# Fitting a nanobody to protein N-terminal glutamine amidohydrolase

A binder at this site faces mixed chemistry: oily and aromatic side chains lie beside charged groups and exposed backbone. Covering the former sheds water profitably, but burying the latter is costly unless they find new partners. The target is protein N-terminal glutamine amidohydrolase from Schizosaccharomyces, and the binder is a nanobody with three variable loops, CDR1 to CDR3. All structures and outcomes here are computed predictions and may differ from real binding.

Target sequence: MLSKIQYTSCYCEENIYQLAEHVVKEKPPQLQAYVVFLSTPTKTMPIWEQSKSPFVIWDYHVVLLTRSLKNPKEGWFVWDPDTRLSIPCSLEQYLEQALRRDLEHLPGQPLVYGNLCYETNRKYRVIDANTFVQHFGSDRSHMKTDTGEWLSPPPSYPCIGKRMNLSQYTNVNEKKNGTIFGIVYSEDEFRQKFQTRI

Starting nanobody: QVQLQESGGGLVQAGGSLRLSCAASGTFSIDDLDGWYRQAPGKQREWVAGIFIGGGPMYADFVKGRFTISRDNAKNTVFLQMNSLKPEDTAVYYCNRDDIRKKDDNDPWGKGTQVTVSS

The predicted pose of the binder on its target:
């Protein structure tokens, strides 16, 4: 499935858009899929096991969450094109190794790692994949400096959609539940929703 | 602009020790993760250990307590103390600096320092 996309570093939402589009267009349907935006209230989210670095602190990240329609008892799988883990990997592995849920013993408080402060109070914006493909748009303006220079080279394909609504997906402080922007879950709510085997 | 220079490699018998040094020039940021990587012939480069300017060492699982990363901020130098060396540790060792808040990968690799562990 990764061979079906044009990967662009630093444009994780667009890489996931392409994966979601492929899944949604497949006939007959093979996968139930959600697009998941991960962030923290202060946009200081730690992530481990990324191809760029064993540890990063990012403002947001985007993954695809899938389950087989034929074999739903296999559980949920995460597609993260930027991970060092298997692609896809099980949701349990991603939560333990990429998101390090074992380090959440002090929820709601920043953790200090060396001299760094970051949040483990992650929020998960979960959107039906078809809804995301139909409504997402980016003009890539968030990747330009005030002087018009690119922070990272953009994808070679045209901008997705005819609008710029990326910030409405990445802002986990404005939930907008029950809209085209899906539902925002806490850590515990996300686990309850998707970790059905335990 | 930061420049990084590796040294301290060599030939050692299995069970022996080496201390690698990574001398840096330029300014450091709190967001910089200084790391050691290694690459054996025909294999992909793999992360070994990392450390921030304020501490907080991190290690790959295969290290299993054998290596220790440290830094001397006054000398702008990062060290990798390698103990209980095995032949599978034979590789070119590189240091590199990664800005953990940037999403792009733009740091060039140096020539590294060769570590050879004989049986």
């Amino acid at each position: 499935m990764l061979s079906k996309i044009q990967y662009t570093s630093c444009y994780c939402e667009e890489n996931i858009y392409q994966l979601a589009e492929h899944v949604v267009k497949e006939k007959p349907p093979q996968l139930q899929a959600y697009v998941v935006f991960l962030s923290t209230p202060t946009k200081t989210m730690p992530i481990w096991e990324q191809s760029k670095s064993p540890f990063v602190i990012w403002d947001y990240h985007v993954v695809l969450l899938t389950r087989s329609l034929k074999n739903p008892k296999e559980g949920w799988f995460v597609w993260d094109p930027d991970t060092r883990l298997s692609i896809p990997c099980s949701l349990e592995q991603y939560l333990e190794q990429a998101l390090r849920r074992d380090l959440e013993h002090l929820p709601g408080q920043p953790l200090v790692y060396g001299n760094l402060c970051y949040e483990t109070n992650r929020k998960y914006r979960v959107i039906d994949a078809n809804t995301f493909v139909q409504h997402f748009g980016s003009d890539r303006s968030h990747m330009k400096t005030d002087t018009g220079e690119w922070l990272s080279p953009p994808p070679s394909y045209p901008c997705i959609g005819k609008r710029m609504n990326l910030s409405q997906y990445t802002n986990v402080n404005e939930k907008k539940n029950g809209t085209i922007f899906g539902i925002v879950y806490s850590e515990d709510e996300f686990r309850q929703k998707f970790q059905t085997r335990i | 602009q930061v420049q990084l220079q590796e040294s301290g490699g060599g030939l050692v018998q299995a069970g022996g020790s080496l201390r690698l040094s990574c001398a840096a020039s330029g300014t450091f940021s709190i967001d910089d993760l200084d790391g050691w990587y290694r690459q054996a012939p025909g294999k992909q480069r793999e992360w070994v250990a990392g450390i921030f300017i304020g501490g907080g060492p991190m290690y790959a699982d295969f290290v299993k307590g054998r290596f220790t990363i440290s830094r001397d901020n006054a000398k702008n130098t990062v060290f990798l103390q390698m103990n209980s060396l095995k032949p599978e540790d034979t590789a070119v060792y590189y240091c590199n600096r990664d800005d953990i808040r940037k999403k792009d990968d733009n740091d060039p690799w140096g020539k590294g320092t060769q570590v050879t562990v004989s049986s």

Numbering runs sequentially along each chain, without an antibody scheme. Residues belong to the binder unless marked as the target's. Each mutant is built on and compared with the reference, the best design so far, and its edits are dropped unless it takes over that role.

## CDR2 and its neighbours

Problem: F52 in CDR2 lies against target F55, Y113 and L116, nearby M58 against target P54 and F55, and R101 in CDR3 against target I57. By your best estimate, does F52→W + M58→W + R101→D strengthen, weaken or preserve binding?

Solution: It weakens it, by this estimate, and the mutant cannot be placed reliably. The tryptophans may crowd the aromatic patch, while aspartate offers an isoleucine little nonpolar surface.

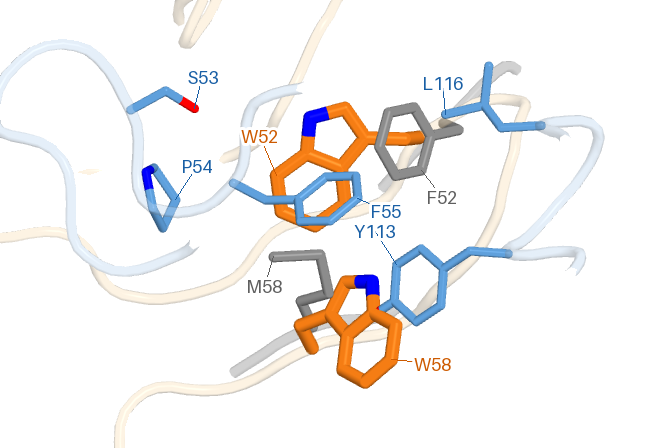
F52→W + M58→W overlaid on the earlier pose near target P54, F55, Y113 and L116, with old side chains gray, new ones orange and target residues blue. Only one of the repeated predictions is pictured each time, with dashes for its possible hydrogen bonds; the description keeps to bonds found in a majority of the models.

Problem: M58 covers target P54 and F55, while K102 in CDR3 only grazes target K52 and W58. Which direction does binding move with M58→N + K102→E?

Solution: Downward, in the prediction, with no dependable pose. Short, polar asparagine probably covers those rings poorly, though the charge reversal at 102 may contribute.

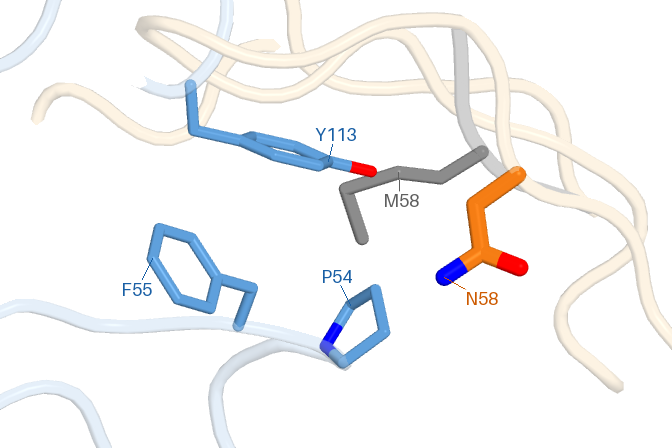
M58→N overlaid on the earlier pose beside target P54, F55 and Y113.

Problem: G56 in CDR2 brushes target G114. D98 in CDR3 forms a salt bridge with target K52 and a hydrogen bond to target S53. If we make G56→S + D98→S, do we lose affinity?

Solution: No, predicted affinity rises greatly, and this mutant becomes the reference. S56 hydrogen-bonds to the backbone of target V112 and G114 and rests against target Y113. S98 hardly reaches its old partners, but D105 gains a hydrogen bond to target S9. The new polar contacts may outweigh the lost salt bridge, although neither serine is tested alone.

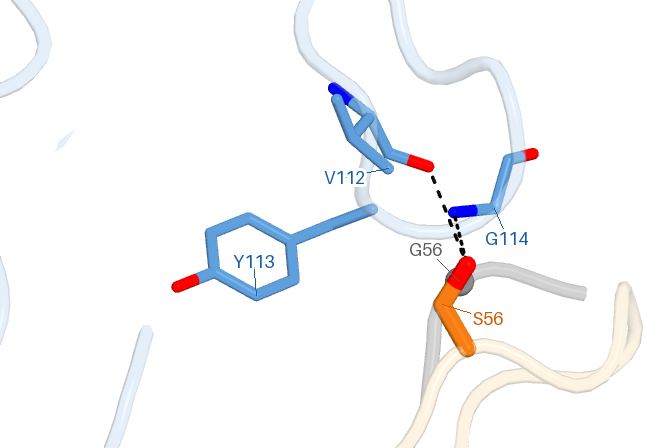
G56→S beside target V112, Y113 and G114.

## CDR3 along the target strand

Problem: L33 in CDR1 touches target P54. K103 in CDR3 lies along target W58, pairs with the charge of target D59 and hydrogen-bonds to the backbone of target Y60. How does L33→Y + K103→E alter the interaction?

Solution: The modelled interaction is greatly diminished, and the pose becomes uncertain. Glutamate would likely repel target D59, and tyrosine may be too bulky at 33.

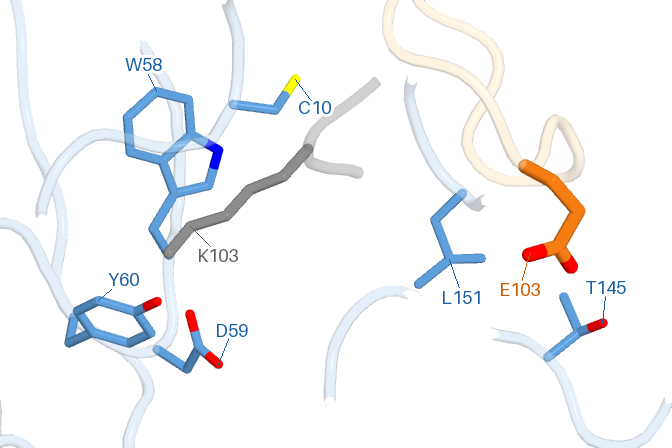
K103→E overlaid on the earlier pose near target W58, D59 and Y60.

Problem: I100 in CDR3 nestles among target F55, I57 and L116, bonding backbone to backbone with that I57. K103 holds target W58, D59 and Y60. Is binding better after I100→F + K103→M, or not?

Solution: It is predicted to be much worse, with no trustworthy placement. Methionine keeps lysine's reach but lacks its charge and hydrogen-bond donor, and a rigid ring at 100 may disturb the backbone pairing.

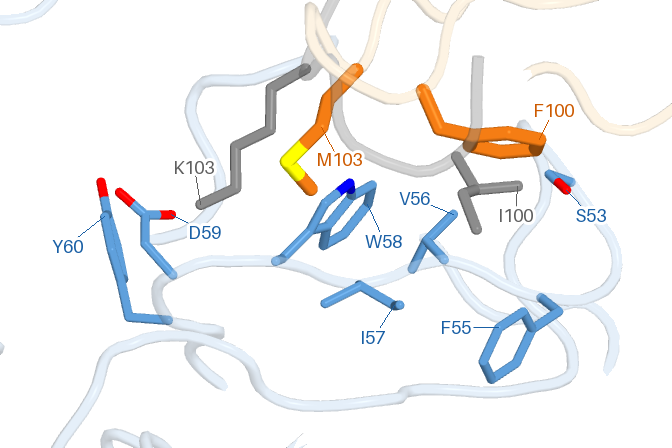
I100→F + K103→M overlaid on the earlier pose along target F55 to Y60.

Problem: S98 makes only glancing contact with target K52 and S53, and R101 leans on target I57. What verdict would you give S98→G + R101→L?

Solution: Strongly unfavourable; expected binding drops and no clear pose emerges. The old contacts explain little. Glycine may loosen CDR3, or arginine may supply reach and polarity that leucine lacks.

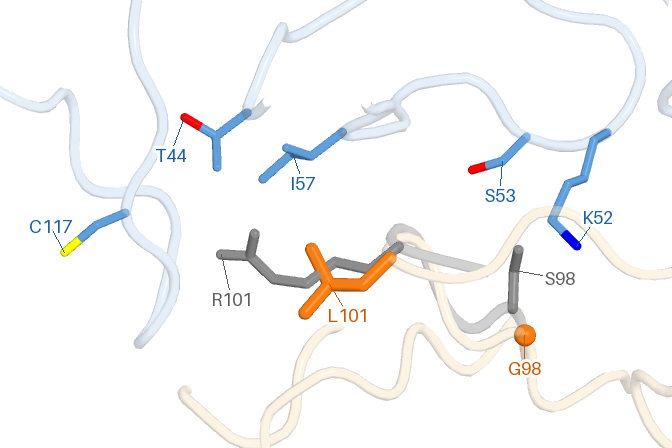
S98→G + R101→L near target K52, S53 and I57.

Problem: I100 meets target F55, I57 and L116, and K103 forms its salt bridge with target D59. Would you estimate that I100→V + K103→Q strengthens, weakens or preserves binding?

Solution: It weakens it, by this estimate. V100 keeps the backbone pairing but no longer reaches target L116. Q103 stays against target W58 and hydrogen-bonds to target D59, losing the salt bridge and the bond to target Y60. Both replacements seem a little short for their places.

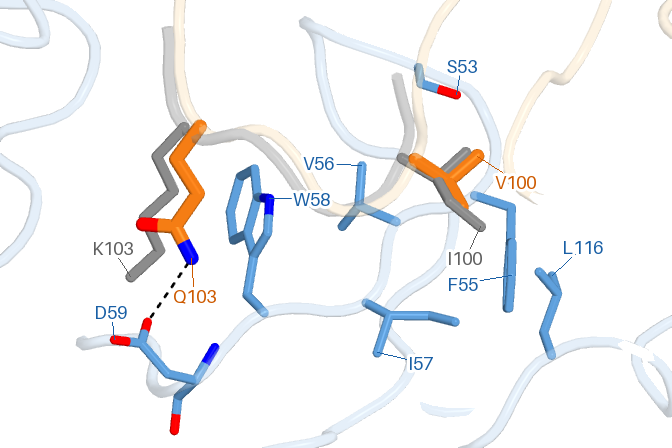
I100→V + K103→Q near target F55, I57, W58, D59 and L116.

Problem: G54 in CDR2 has no lasting contact, and R101 rests on target I57. Which way does binding move with G54→T + R101→Y?

Solution: Sharply downward, as computed. T54 skims target G114, while Y101 keeps target I57 and hydrogen-bonds to the backbone of target C117. Meanwhile S56 loses its bond to target V112. These modest shifts do not explain so large a fall.

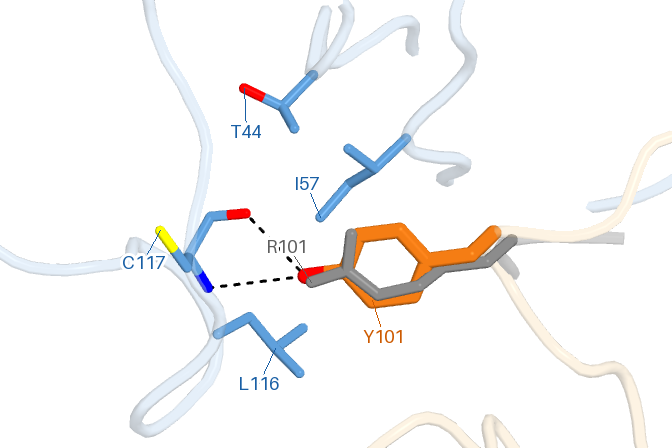
R101→Y among target T44, I57, L116 and C117.

## CDR1 and CDR2 at the aromatic patch

Problem: S56 bonds to the backbone of target V112 and G114 and touches target Y113. P57 has no steady partner, and R101 contacts target I57. If we make S56→G + P57→Y + R101→G, do we lose affinity?

Solution: Yes, predicted affinity falls steeply, and the binder has no reliable position. Removing the serine hydroxyl and the arginine side chain sacrifices contacts, while trading away proline and adding glycines probably makes both loops floppier.

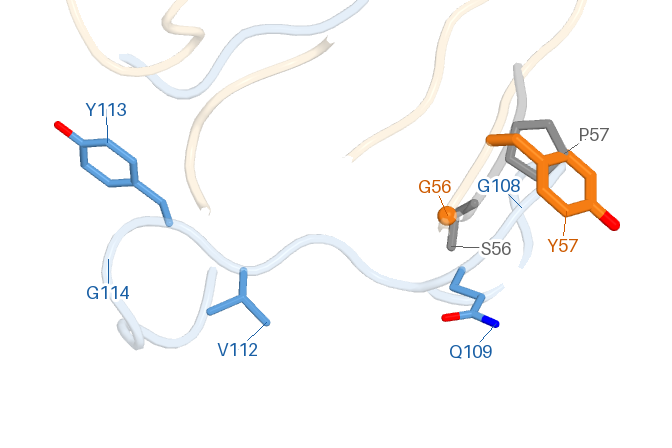
S56→G + P57→Y near target V112, Y113 and G114.

Problem: L33 sits against target P54, and F52 against target F55, Y113 and L116. How does L33→I + F52→S alter the interaction?

Solution: It is greatly diminished in the model, leaving the pose unresolved. Serine cannot fill a phenyl ring's space, so a hole in the nonpolar patch is the likeliest cause, though the changed branching at 33 could also matter.

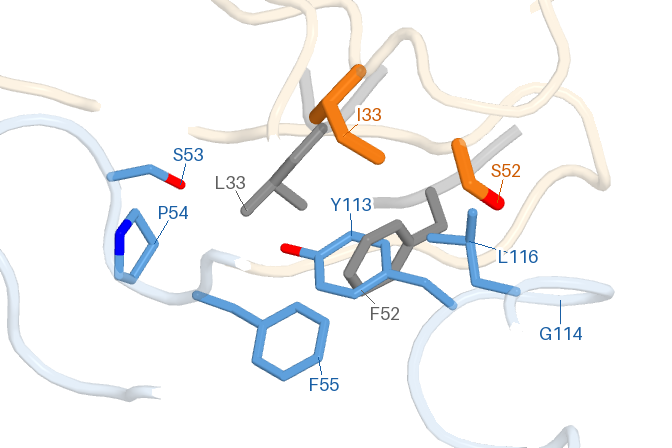
L33→I + F52→S near target P54, F55, Y113 and L116.

Problem: I30 in CDR1 just reaches target L116, and R101 lies on target I57. Is binding better after I30→L + R101→Y, or not?

Solution: No, it is expected to be much worse. L30 meets target Y113 and G114, and Y101 meets target I57 and L116. However, F52 and S56 both lose target Y113, and S56 loses its bond to target V112. The new contacts appear to come at CDR2's expense.

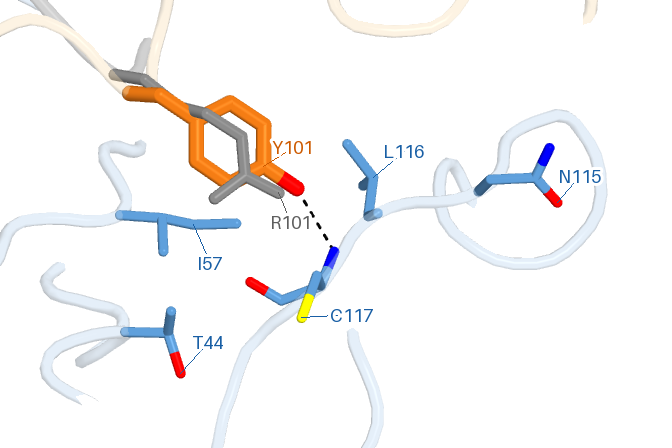
R101→Y near target I57, N115, L116 and C117.

## CDR3 and the surrounding loops

Problem: I100 fits among target F55, I57 and L116, with R101 also against that I57. What verdict would you give I100→V + R101→V?

Solution: Unfavourable; predicted binding goes down. V100 retains target F55 and the backbone pairing, but its side chain loses target I57 and L116. V101 only brushes target I57 and W58, and S56 lets go of target V112 and Y113. The valines probably leave the strand undercovered.

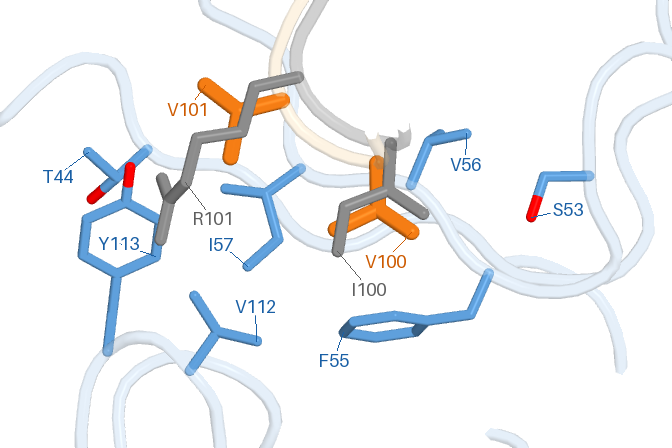
I100→V + R101→V near target F55, V56 and I57.

Problem: G54 lacks a steady partner, while K103 engages target W58, D59 and Y60. What is your estimate for G54→D + K103→R: stronger, weaker or preserved binding?

Solution: Stronger, by this estimate, and this mutant becomes the reference. D54 settles against target G114 and N115, hydrogen-bonding to the asparagine's backbone and side chain. R103 keeps lysine's contacts and adds target C10, plausibly through its longer reach. F52 gains target G114 and D99 gains a backbone bond to target K52, while S56 loses target V112 and Y113. Either edit could account for the improvement.

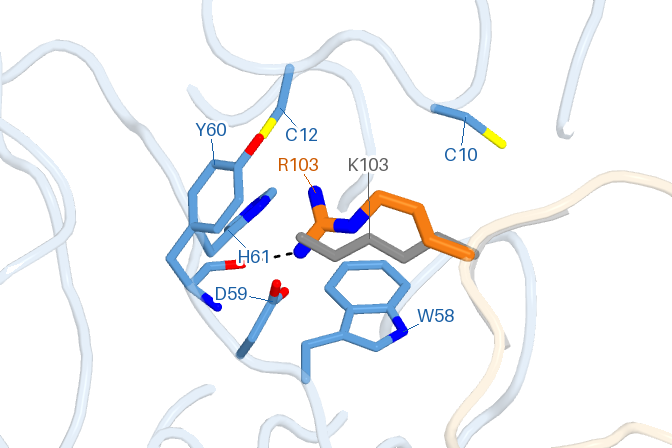
K103→R among target C10, C12, W58, D59, Y60 and H61.

Problem: R101 rests on target I57, and D105 in CDR3 hydrogen-bonds to target S9 and S152. Which direction does binding move with R101→S + D105→M?

Solution: Downward, the model predicts. S101 scarcely reaches target I57, and M105 merely grazes target S9 and C10, likely because it cannot replace a carboxylate as partner to serine hydroxyls. F52 also loses target L116, and D54 its bond to the side chain of target N115.

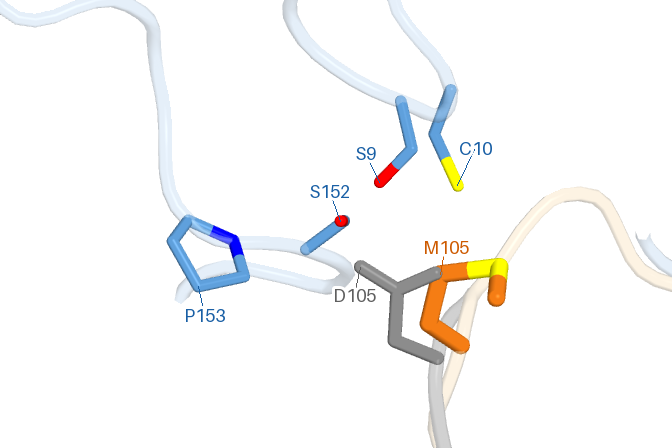
D105→M near target S9, C10, S152 and P153.

Problem: S98 lightly touches target K52 and S53, and I100 is set among target F55, I57 and L116. If we make S98→G + I100→W, do we lose affinity?

Solution: Yes, computed affinity falls a long way, with no credible pose. As in the phenylalanine mutant, a ring may be too large at 100, although glycine at 98 has also appeared in a large loss.

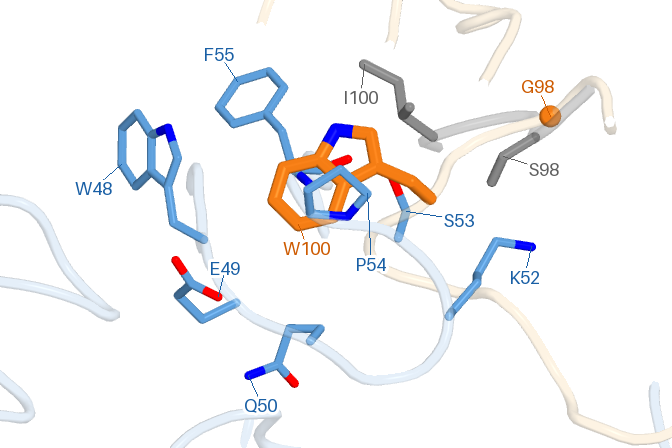
S98→G + I100→W overlaid on the earlier pose near target K52, S53, P54 and F55.

Problem: In CDR1, D31 brushes target L116 and D32 has no stable contact. D99 in CDR3 bonds through its backbone to target K52. How does D31→T + D32→Y + D99→N alter the interaction?

Solution: The predicted interaction is enhanced, and this mutant becomes the reference. The edited positions keep their contacts, so the effect looks indirect: removing negative charges may let the loops settle differently. I100 gains target V56, R101 bonds to the backbone of target I57, and R103 bonds to target H61. In exchange, I30 leaves target N115, D54 loses a bond to that residue, and R103 loses its salt bridge with target D59.

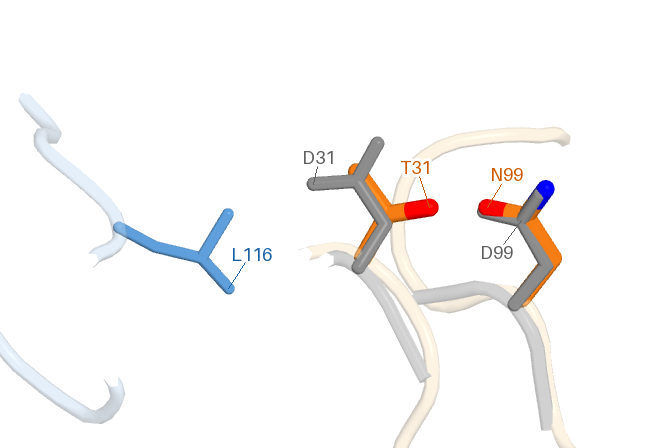
D31→T + D99→N, with target L116 drawn.

Problem: R101 now lies against target I57 and hydrogen-bonds to the backbone of target K43 and I57. K102 makes a backbone bond to target K52. Is binding better after R101→L + K102→W, or not?

Solution: No, it is predicted to be much worse. L101 still touches target I57 but loses the hydrogen bonds, while W102 keeps its backbone bond. I100 loses target V56, R103 trades target H61 for the salt bridge with target D59, and D104 loses its salt bridge with target K52. Nonpolar contact alone seems not to replace arginine, though the tryptophan may also shift the loop.

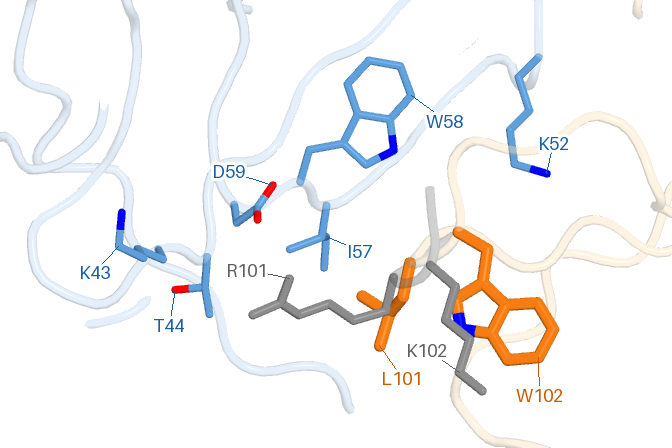
R101→L + K102→W near target K43, K52, I57 and W58.

## The whole interface

The best design carries D31→T + D32→Y + G54→D + G56→S + D98→S + D99→N + K103→R. It has a confidently modelled interface and is predicted to bind far better than the start.

Final nanobody: QVQLQESGGGLVQAGGSLRLSCAASGTFSITYLDGWYRQAPGKQREWVAGIFIDGSPMYADFVKGRFTISRDNAKNTVFLQMNSLKPEDTAVYYCNRSNIRKRDDNDPWGKGTQVTVSS

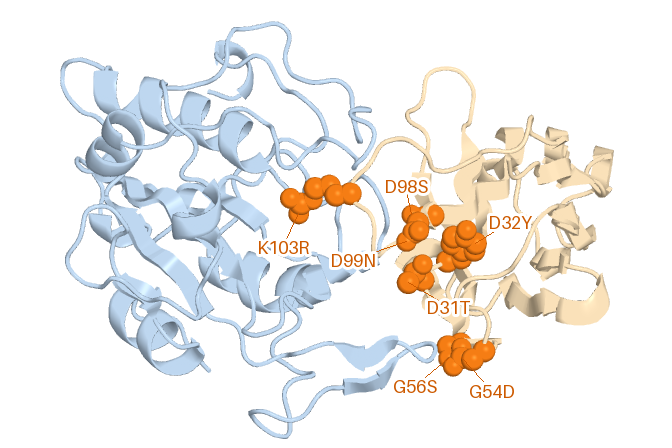
The final complex, with the target pale blue, the binder pale orange and side chains that differ from the start as orange spheres.

Because edits always come in groups, preferences at single positions remain inferences. The predictions favor well-fitted nonpolar cover over target P54, F55, Y113 and L116, supplied by F52 and M58 with help from I30, L33 and framework W47. At 100 they favor isoleucine, which pairs its backbone with target I57; mutants with valine or an aromatic ring there all fare worse.

Along the strand, they favor long, positive hydrogen-bond donors. R101 reaches the backbone of target K43 and I57, and every mutant replacing it loses ground. R103 lies on target W58 and bonds to target Y60 and H61, and its salt bridge with target D59 appears dispensable.

At the rim, they favor short polar side chains: D54 by target N115, D105 by target S9 and S152, and D104 and D107 pairing with target K52. The serines at 56 and 98 arrive with the largest gain, though neither is a prominent contact in the final model.

The predictions discourage enlarging or hollowing out the nonpolar core, putting glycine into CDR3, placing an acid at 103, and adding oily contacts that displace existing ones.